Client: The target is a DUF1684 domain-containing protein: MSTDNDSGTDAGTRPDADAGAGPRQEWQHWHEQREAAVSSSYGPLSLTGTYWLSDFPEGRIPAVPGEWREDGDEVLLSAAAEDGVTVDGKPLAGTVRLTADHPPIHESRVESAGRRLVVLRREGLWAVRDFDPGSAARAAFRGIEATPYDERWVVPGVFRPYEETRSVRVENADGRERGLGLSGELVFDLHGGEHTLQVAVEDDGTLWAVFADATSGRDSYRFRFLRPPAPAADGSVTVDFNRALLPPCAFADHFICPFPPPGNTLDTAVAAGERRLSGA

The starting minibinder is: MELTAYDYSSRVFNAARRVKKSGGDDEELLQELKDAVYDYRKFLKENPIDEAGELLPDPNFERYVSLVLETDDGLKAAKLALSMLESMFPF

A model of the two together, with the target as the first chain:
Amino acid sequence: MSTDNDSGTDAGTRPDADAGAGPRQEWQHWHEQREAAVSSSYGPLSLTGTYWLSDFPEGRIPAVPGEWREDGDEVLLSAAAEDGVTVDGKPLAGTVRLTADHPPIHESRVESAGRRLVVLRREGLWAVRDFDPGSAARAAFRGIEATPYDERWVVPGVFRPYEETRSVRVENADGRERGLGLSGELVFDLHGGEHTLQVAVEDDGTLWAVFADATSGRDSYRFRFLRPPAPAADGSVTVDFNRALLPPCAFADHFICPFPPPGNTLDTAVAAGERRLSGA
Amino acid sequence: MELTAYDYSSRVFNAARRVKKSGGDDEELLQELKDAVYDYRKFLKENPIDEAGELLPDPNFERYVSLVLETDDGLKAAKLALSMLESMFPF
Repeated sequence: MSTDNDSGTDAGTRPDADAGAGPRQEWQHWHEQREAAVSSSYGPLSLTGTYWLSDFPEGRIPAVPGEWREDGDEVLLSAAAEDGVTVDGKPLAGTVRLTADHPPIHESRVESAGRRLVVLRREGLWAVRDFDPGSAARAAFRGIEATPYDERWVVPGVFRPYEETRSVRVENADGRERGLGLSGELVFDLHGGEHTLQVAVEDDGTLWAVFADATSGRDSYRFRFLRPPAPAADGSVTVDFNRALLPPCAFADHFICPFPPPGNTLDTAVAAGERRLSGA
Repeated sequence: MELTAYDYSSRVFNAARRVKKSGGDDEELLQELKDAVYDYRKFLKENPIDEAGELLPDPNFERYVSLVLETDDGLKAAKLALSMLESMFPF
């Protein structure tokens, strides 16, 4: 018997008691946490530049105070007192030796005029990242446009591990190719068809997919992430596209996010989850 | 001067590296790592992003914390703690 038991209900069906408001409320909380995190003072919207030291052999980066020179496994930062640079909370007048900052990537020993200057090393190359809470992107932020929660986007899936992790070369947002470690396939039905996404397994057991779909580059950003929970022992996993999220690259042009690997562009529309910055 | 989020995350980072360097068999180093992770979580709960203006940790942060505190495997604990720190905006 259908649960349609009263034509006086609005155009939607009566909520199922077992389906209650819990998942919708959890999604709304998640959405609010996402907006708070990305708009925080030193969040991704605050990233105004990634400056590779090899591009500035004289050591001067126009947007950043001080002189920055590579020296093996360290970077030498030199500044005069009037440059307004602090290291570990102390004004710098002279030279300090810095190693790459540890994660999280928005934290740093080096500050200037409210900005955090993060020392990054990637594949042997050194960079300085400038996180500025006064960034134009942060000032212009009006929220994340997301499709309201809908139970139809919650589908059962099966994780099928590979025998060993595969490294697939993919282009990153900065134009360089880098390896993306893929540990298996996530198989699910969507819109009456079977689909597959290659996924990484994170250290806590959760899955990570970098994917595109028919909305990408039109109704949503060029690609998105999906992070399903750790699969059960039998490989079953709930795939919730309401939790599709924008990558850091959607918030600033200076991240180096991987693009979707071959096979991770779905031929159907995923009109769910985070789509784009509001007012973009 | 007051300790910052960076001071707490540095304690986690350094404790995890010491555990890795020791090969994971030193119970005192493992306990130091667990204490650092516990203290970091406590600091973040007492200084939520809305009040401090700091970035919220990855939504799975509590999951990582639980996994670190539950294991007796030092190398596993160190890997999980480092992944906890790297999970926010990794690119």

Consultant: All structures and outcomes here are computed predictions, and none has been tested by experiment.

Client: Tell me what the binder mutations K79P/M88N do to affinity for the target.

Consultant: They lower predicted affinity. In the binder's fourth helix, Lys79 forms a salt bridge with target Asp203, while Met88 only grazes target His106. The candidate has no reliable pose. Proline removes the charge and may distort the helix, though its effect cannot be separated from that of Asn88. The starting design remains the incumbent.

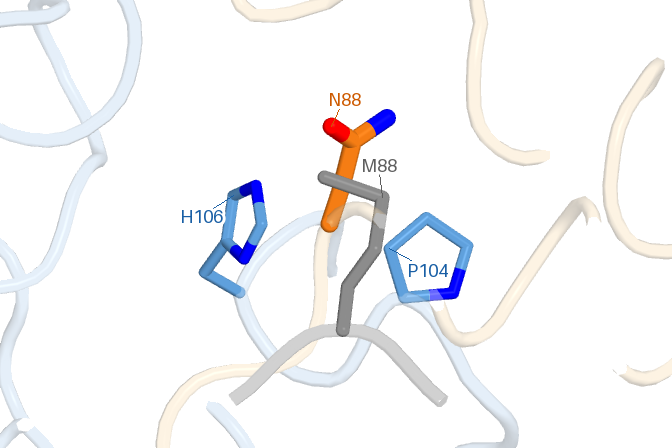
M88N near target Pro104 and His106, with the old side chain gray, the new one orange and target residues blue. The close-ups each come from a single predicted structure, whose polar contacts are dashed; the description keeps to bonds found in a majority of the models.

Client: Is it true, as my colleague thinks, that R63L/L85D binds more poorly than the incumbent?

Consultant: Yes, the prediction agrees with your colleague. Arg63, in the binder's third helix, rests against target Asp204 and hydrogen-bonds to its backbone, a bond leucine's side chain cannot make. Binder Leu85, in the fourth helix, brushes target Pro103 and Pro104, which offer aspartate no countercharge. Either mutation could be responsible, and the candidate cannot be placed with confidence.

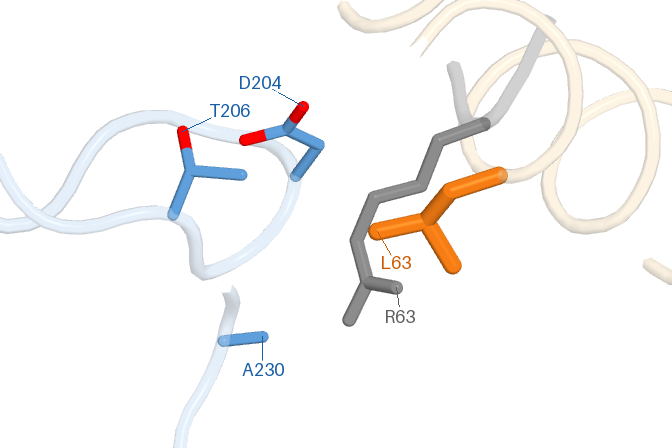
R63L with target Asp204, Thr206 and Ala230.

Client: Up, down or flat: how does D50Y/S83A affect binding?

Consultant: Down, as modelled. Asp50, in the binder's first strand, has no stable target contact, but Ser83 in its fourth helix hydrogen-bonds to target Asp203. Losing that hydroxyl is a plausible cause, although two mutations and an uncertain pose leave the matter open.

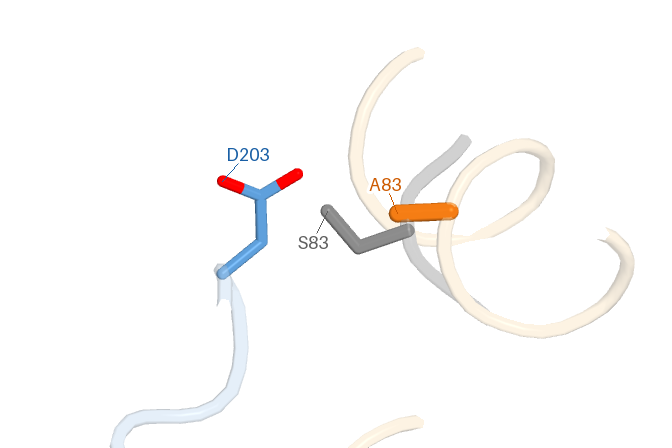
S83A with target Asp203.

Client: Does G53T/P90D weaken the interaction?

Consultant: No, the predicted interaction is essentially unaffected. Both positions lie in binder loops. Gly53 skims target Ser40 and Ser41, whereas Thr53 skims His106. Asp90 turns proline's faint contact with target Arg122 into a salt bridge and a backbone hydrogen bond. However, binder Glu54 loses its salt bridge to target Arg116, and binder Phe91 its packing against target Ile256. Gains and losses may cancel, and the incumbent stays.

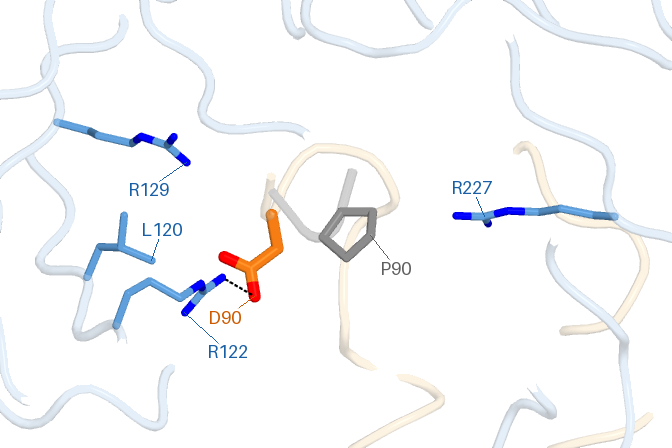
P90D with target Leu120, Arg122, Arg129 and Arg227.

Client: Is L85T deleterious to binding?

Consultant: Yes, it is predicted to be deleterious, and no dependable pose emerges. Binder Leu85 has only glancing contact with target Pro103 and Pro104, which explains little. Threonine is smaller, more polar and less suited to helices, so the cost may lie in the binder's own fourth helix.

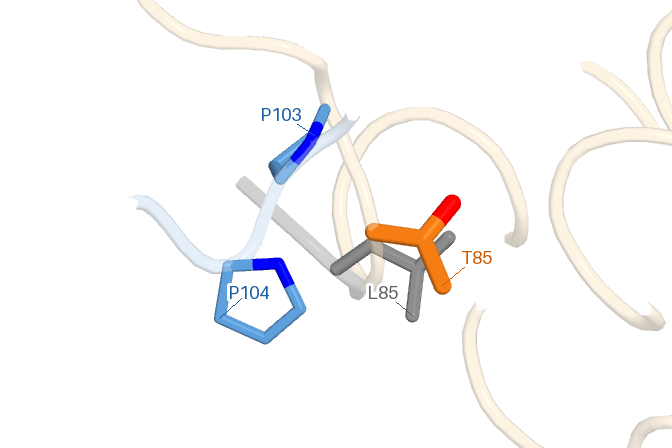
L85T laid onto the earlier design's pose, with target Pro103 and Pro104.

Client: Determine whether binding rises after Y40V.

Consultant: No, computed binding falls. Tyr40, in the binder's second helix, scarcely reaches target Glu107, and the valine candidate has no trustworthy placement. A large aromatic side chain may support the binder's fold better than a short, branched one, but the contacts do not establish that.

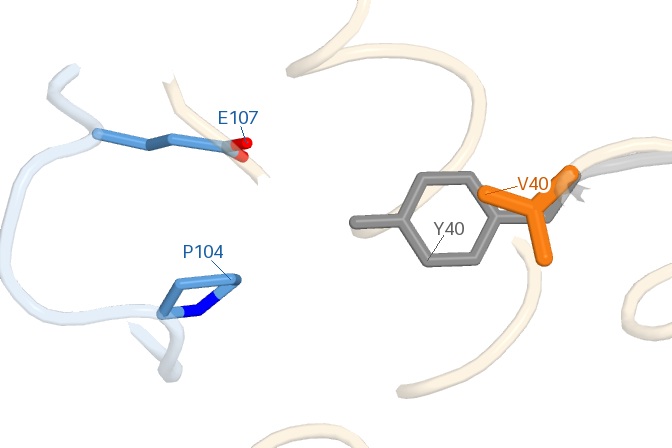
Y40V laid onto the earlier design's pose, with target Pro104 and Glu107.

Client: What does S9Q/K79L do to affinity?

Consultant: It lowers the expected affinity. Ser9, in the binder's first helix, hydrogen-bonds to target Glu107, and glutamine may be too long to keep that geometry. Leucine cannot replace binder Lys79's salt bridge with target Asp203. The new pose is unresolved. Both candidates lacking that lysine suggest its charge matters, but each carries a second mutation. The starting design is still the incumbent.

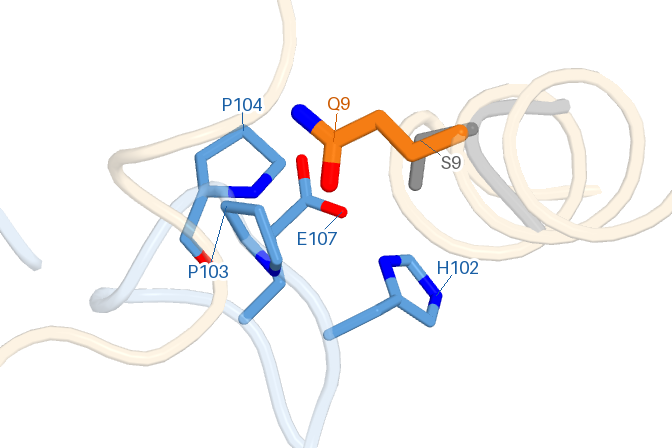
S9Q laid onto the earlier design's pose, with target His102, Pro103, Pro104 and Glu107.

Client: My colleague thinks I49K/N60Q binds more poorly than the incumbent. Is that true?

Consultant: No, it is predicted to bind far more strongly. Position 49, in the binder's first strand, has no stable target contact as either residue. In its third helix, Asn60 only just reaches target Asp204 and Thr206, whereas Gln60 hydrogen-bonds to Glu202 and Asp204. The extra methylene plausibly brings the amide within reach of this acidic patch, though the pair does not isolate that effect. The gain comes despite binder Glu54 losing its bridge to target Arg116 and binder Phe91 its packing against target Ile256. Both mutations enter the new incumbent.

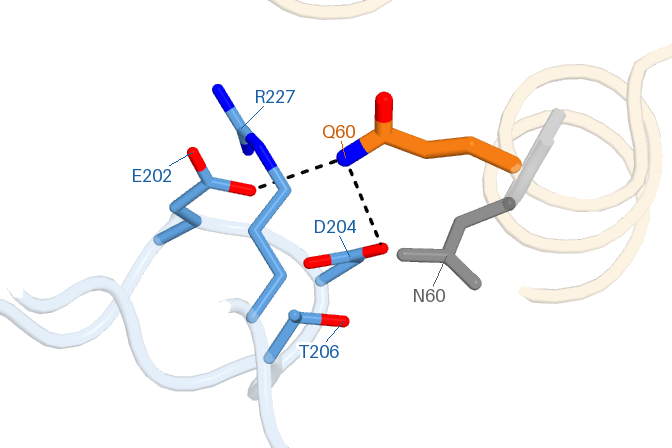
N60Q with target Glu202, Asp204, Thr206 and Arg227.

Client: Up, down or flat: where does R17E/D50F take binding?

Consultant: Up by a large margin in the prediction, and both mutations carry forward. Neither binder position, 17 in the first helix or 50 in the first strand, holds a lasting target contact before or after. Elsewhere, binder Tyr6 gains a hydrogen bond to target Asp101 and packing against Ser108, while binder Phe13 meets target Pro103. The benefit may be indirect, through the seating of the first helix, and cannot be assigned to either mutation.

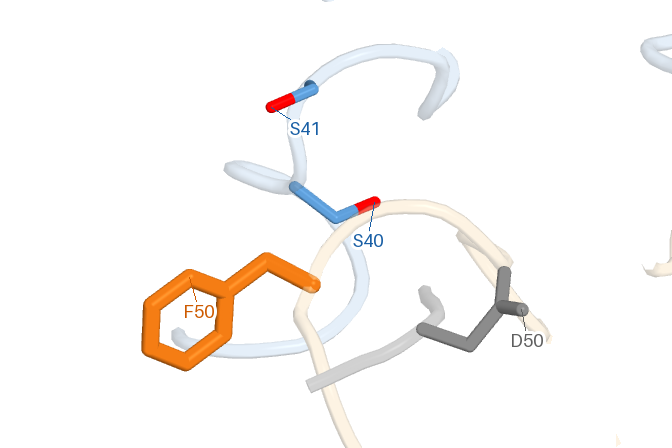
D50F with target Ser40 and Ser41, the old binder laid onto the new pose.

Client: Does K49I weaken the interaction?

Consultant: No, the modelled interaction tightens. Binder Lys49 has no consistent partner, but the restored isoleucine lies against target Pro104 and His106, whose rings suit a nonpolar side chain. The pose shifts: binder Thr4 meets target Glu107, and binder Ala5 packs against Pro104 and bonds through its backbone to Glu107. Binder Ser9 gives up its bond to Glu107, and binder Phe13 and Leu55 leave target Pro103 and Pro44, respectively. This becomes the incumbent, which suggests that Gln60 drove the earlier paired gain.

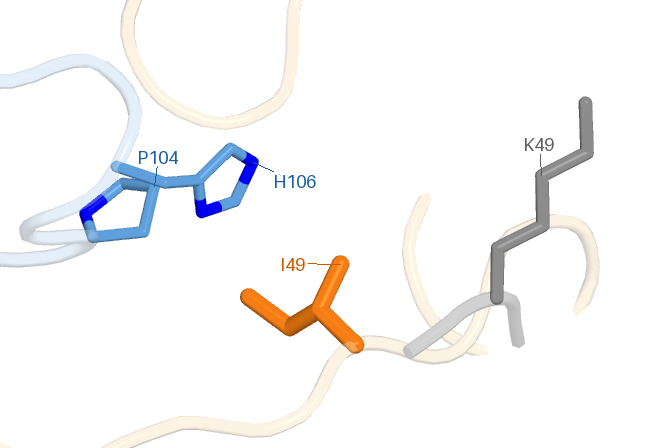
K49I with target Pro104 and His106, the old binder laid onto the new pose.

Client: Is F13H/F50Y deleterious to binding?

Consultant: No, it is predicted to be neutral. In the binder's first helix, His13 sits against target His102 just as Phe13 does. Binder Phe50 now lies along target Ala36, Ala37 and Ser40; tyrosine keeps those contacts and adds a hydrogen bond to target Gln33. Retaining rings seems to preserve the packing, and the incumbent is unchanged.

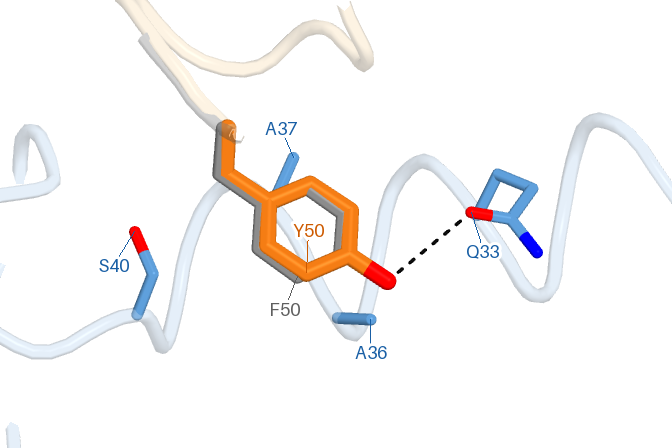
F50Y with target Gln33, Ala36, Ala37 and Ser40.

Client: Determine whether binding rises after E46S.

Consultant: No, predicted binding falls sharply. Neither residue at this position in the binder's second helix engages the target steadily. Binder Tyr6 loses its hydrogen bond to target Asp101, while binder Phe89 gains contact with target Ile105. Glutamate may help hold the binder's shape, but these contacts do not account for so large a drop.

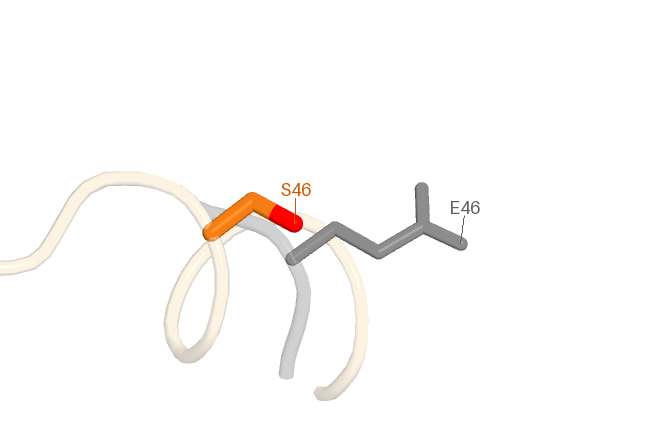
E46S, with no target residue close enough to be drawn.

Client: Tell me what R63D does to affinity.

Consultant: It greatly lowers computed affinity. Binder Asp63 still touches target Asp204, but loses arginine's hydrogen bond to that backbone and puts two negative charges together. Repulsion probably contributes to the accompanying shift in pose. Binder Thr4 and Ala5 lose their hold on the target loop bearing Pro104 and Glu107, while binder Phe89 settles against target Gly43, Pro44 and Phe255. The incumbent keeps its arginine.

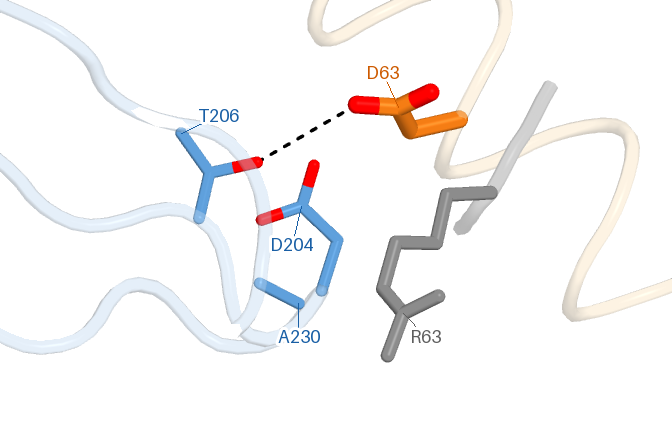
R63D with target Asp204, Thr206 and Ala230.

Client: Does A5H/M88Y bind more poorly than the incumbent, as my colleague thinks?

Consultant: No, predicted binding is comparable. His5, in the binder's first helix, keeps alanine's contact with target Pro104 and its backbone bond to Glu107, and adds packing against that glutamate. Binder Tyr88 leans on target Pro103, as Met88 does in the incumbent. Binder Glu86 gains a salt bridge with target Arg122, and binder Phe89 reaches Pro103. There appears to be room for both rings, but the added contacts bring no clear advantage, so neither is kept.

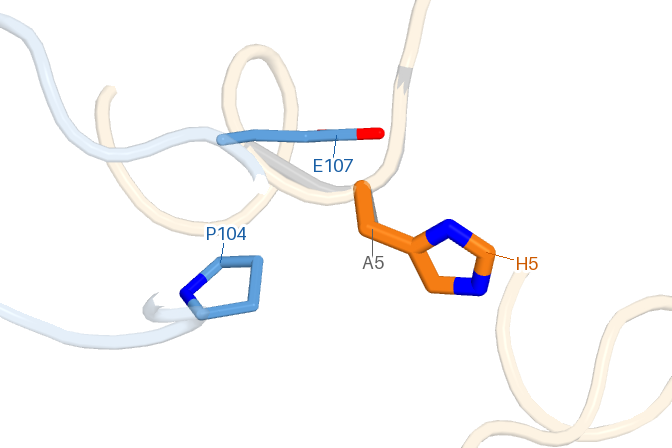
A5H with target Pro104 and Glu107.

Client: Up, down or flat: how does F50Y alone affect binding?

Consultant: Flat, as modelled. Binder Tyr50 again covers target Ala36, Ala37 and Ser40 and bonds to Gln33. The new bond may only repay the cost of taking the hydroxyl out of water. This also suggests that F13H is roughly neutral in the earlier pair. Phe50 stays.

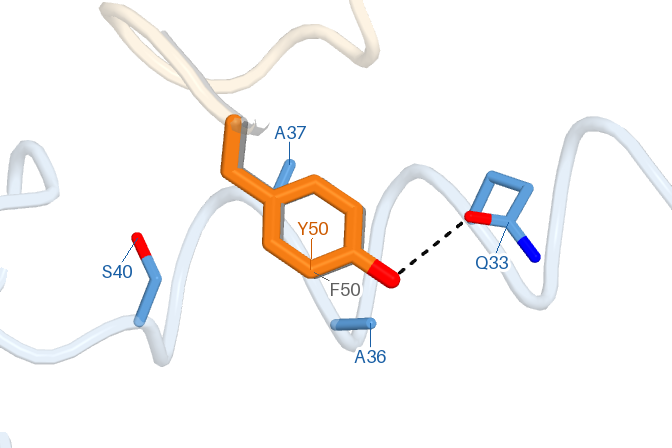
F50Y as a single mutation, with target Gln33, Ala36, Ala37 and Ser40.

Client: Is L67E/L85P deleterious to binding?

Consultant: Yes, severely so in the prediction. Leu67, in the binder's third helix, lies against target Asp204, where glutamate would bring a like charge. Binder Leu85 merely grazes target Pro103, but proline could disrupt the fourth helix, which presents Lys79 and Ser83 to the target. With no credible pose for the candidate, either or both could be at fault.

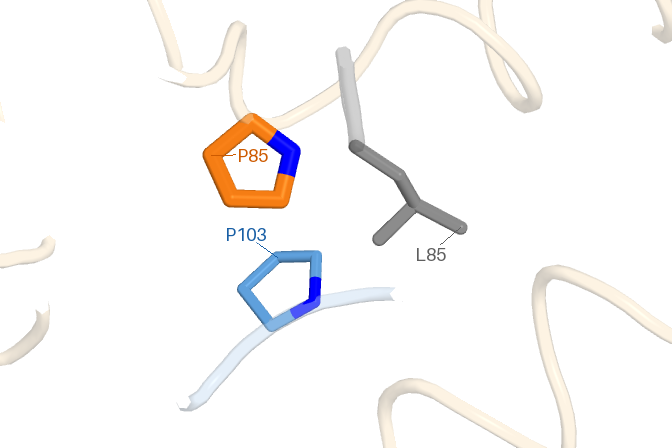
L85P laid onto the earlier design's pose, with target Pro103.

Client: Which design is best overall?

Consultant: The incumbent carrying R17E/D50F/N60Q, with Ile49 restored. It has a confidently modelled interface and is predicted to bind far better than the start. Its sequence is: MELTAYDYSSRVFNAAERVKKSGGDDEELLQELKDAVYDYRKFLKENPIFEAGELLPDPQFERYVSLVLETDDGLKAAKLALSMLESMFPF

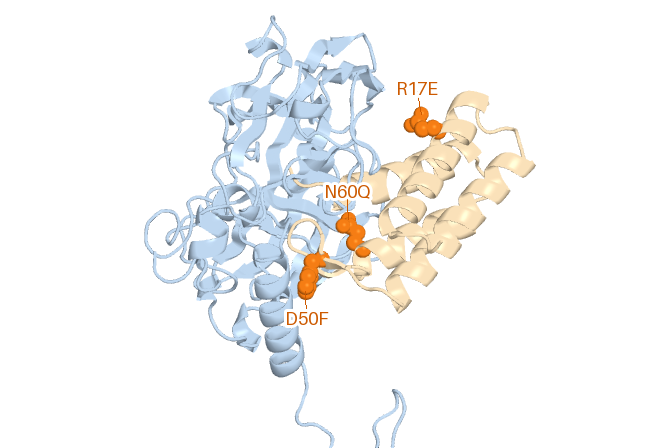
The final complex, with the target pale blue, the binder pale orange and the side chains that differ from the start as orange spheres.

Client: What does this target want from a binder?

Consultant: The predictions favor hydrogen-bond donors and positive charge facing target Glu202, Asp203 and Asp204. The binder supplies Gln60, Arg63, Lys79 and Ser83, with Tyr64, Leu67 and Leu80 packed alongside.

Along the target loop from Asp101 to Arg109, they favor nonpolar packing supported by hydrogen bonds: binder Ile49 against Pro104 and His106, Tyr6 bonded to Asp101, and a ring at position 13 against His102. Phenylalanine or tyrosine at binder position 50 covers target Ala36 and Ala37. Binder Phe91 nestles among target Trp208, Phe225 and Pro258, although no candidate tests its replacement.

They disfavor an acidic side chain beside target Asp204 and, less certainly, prolines in the binder's fourth helix. Binder Tyr40, Glu46 and Leu85 are worth keeping despite little or no target contact, since a single mutation at each lowers predicted binding. An extra hydrogen bond or salt bridge does not by itself ensure a predicted gain.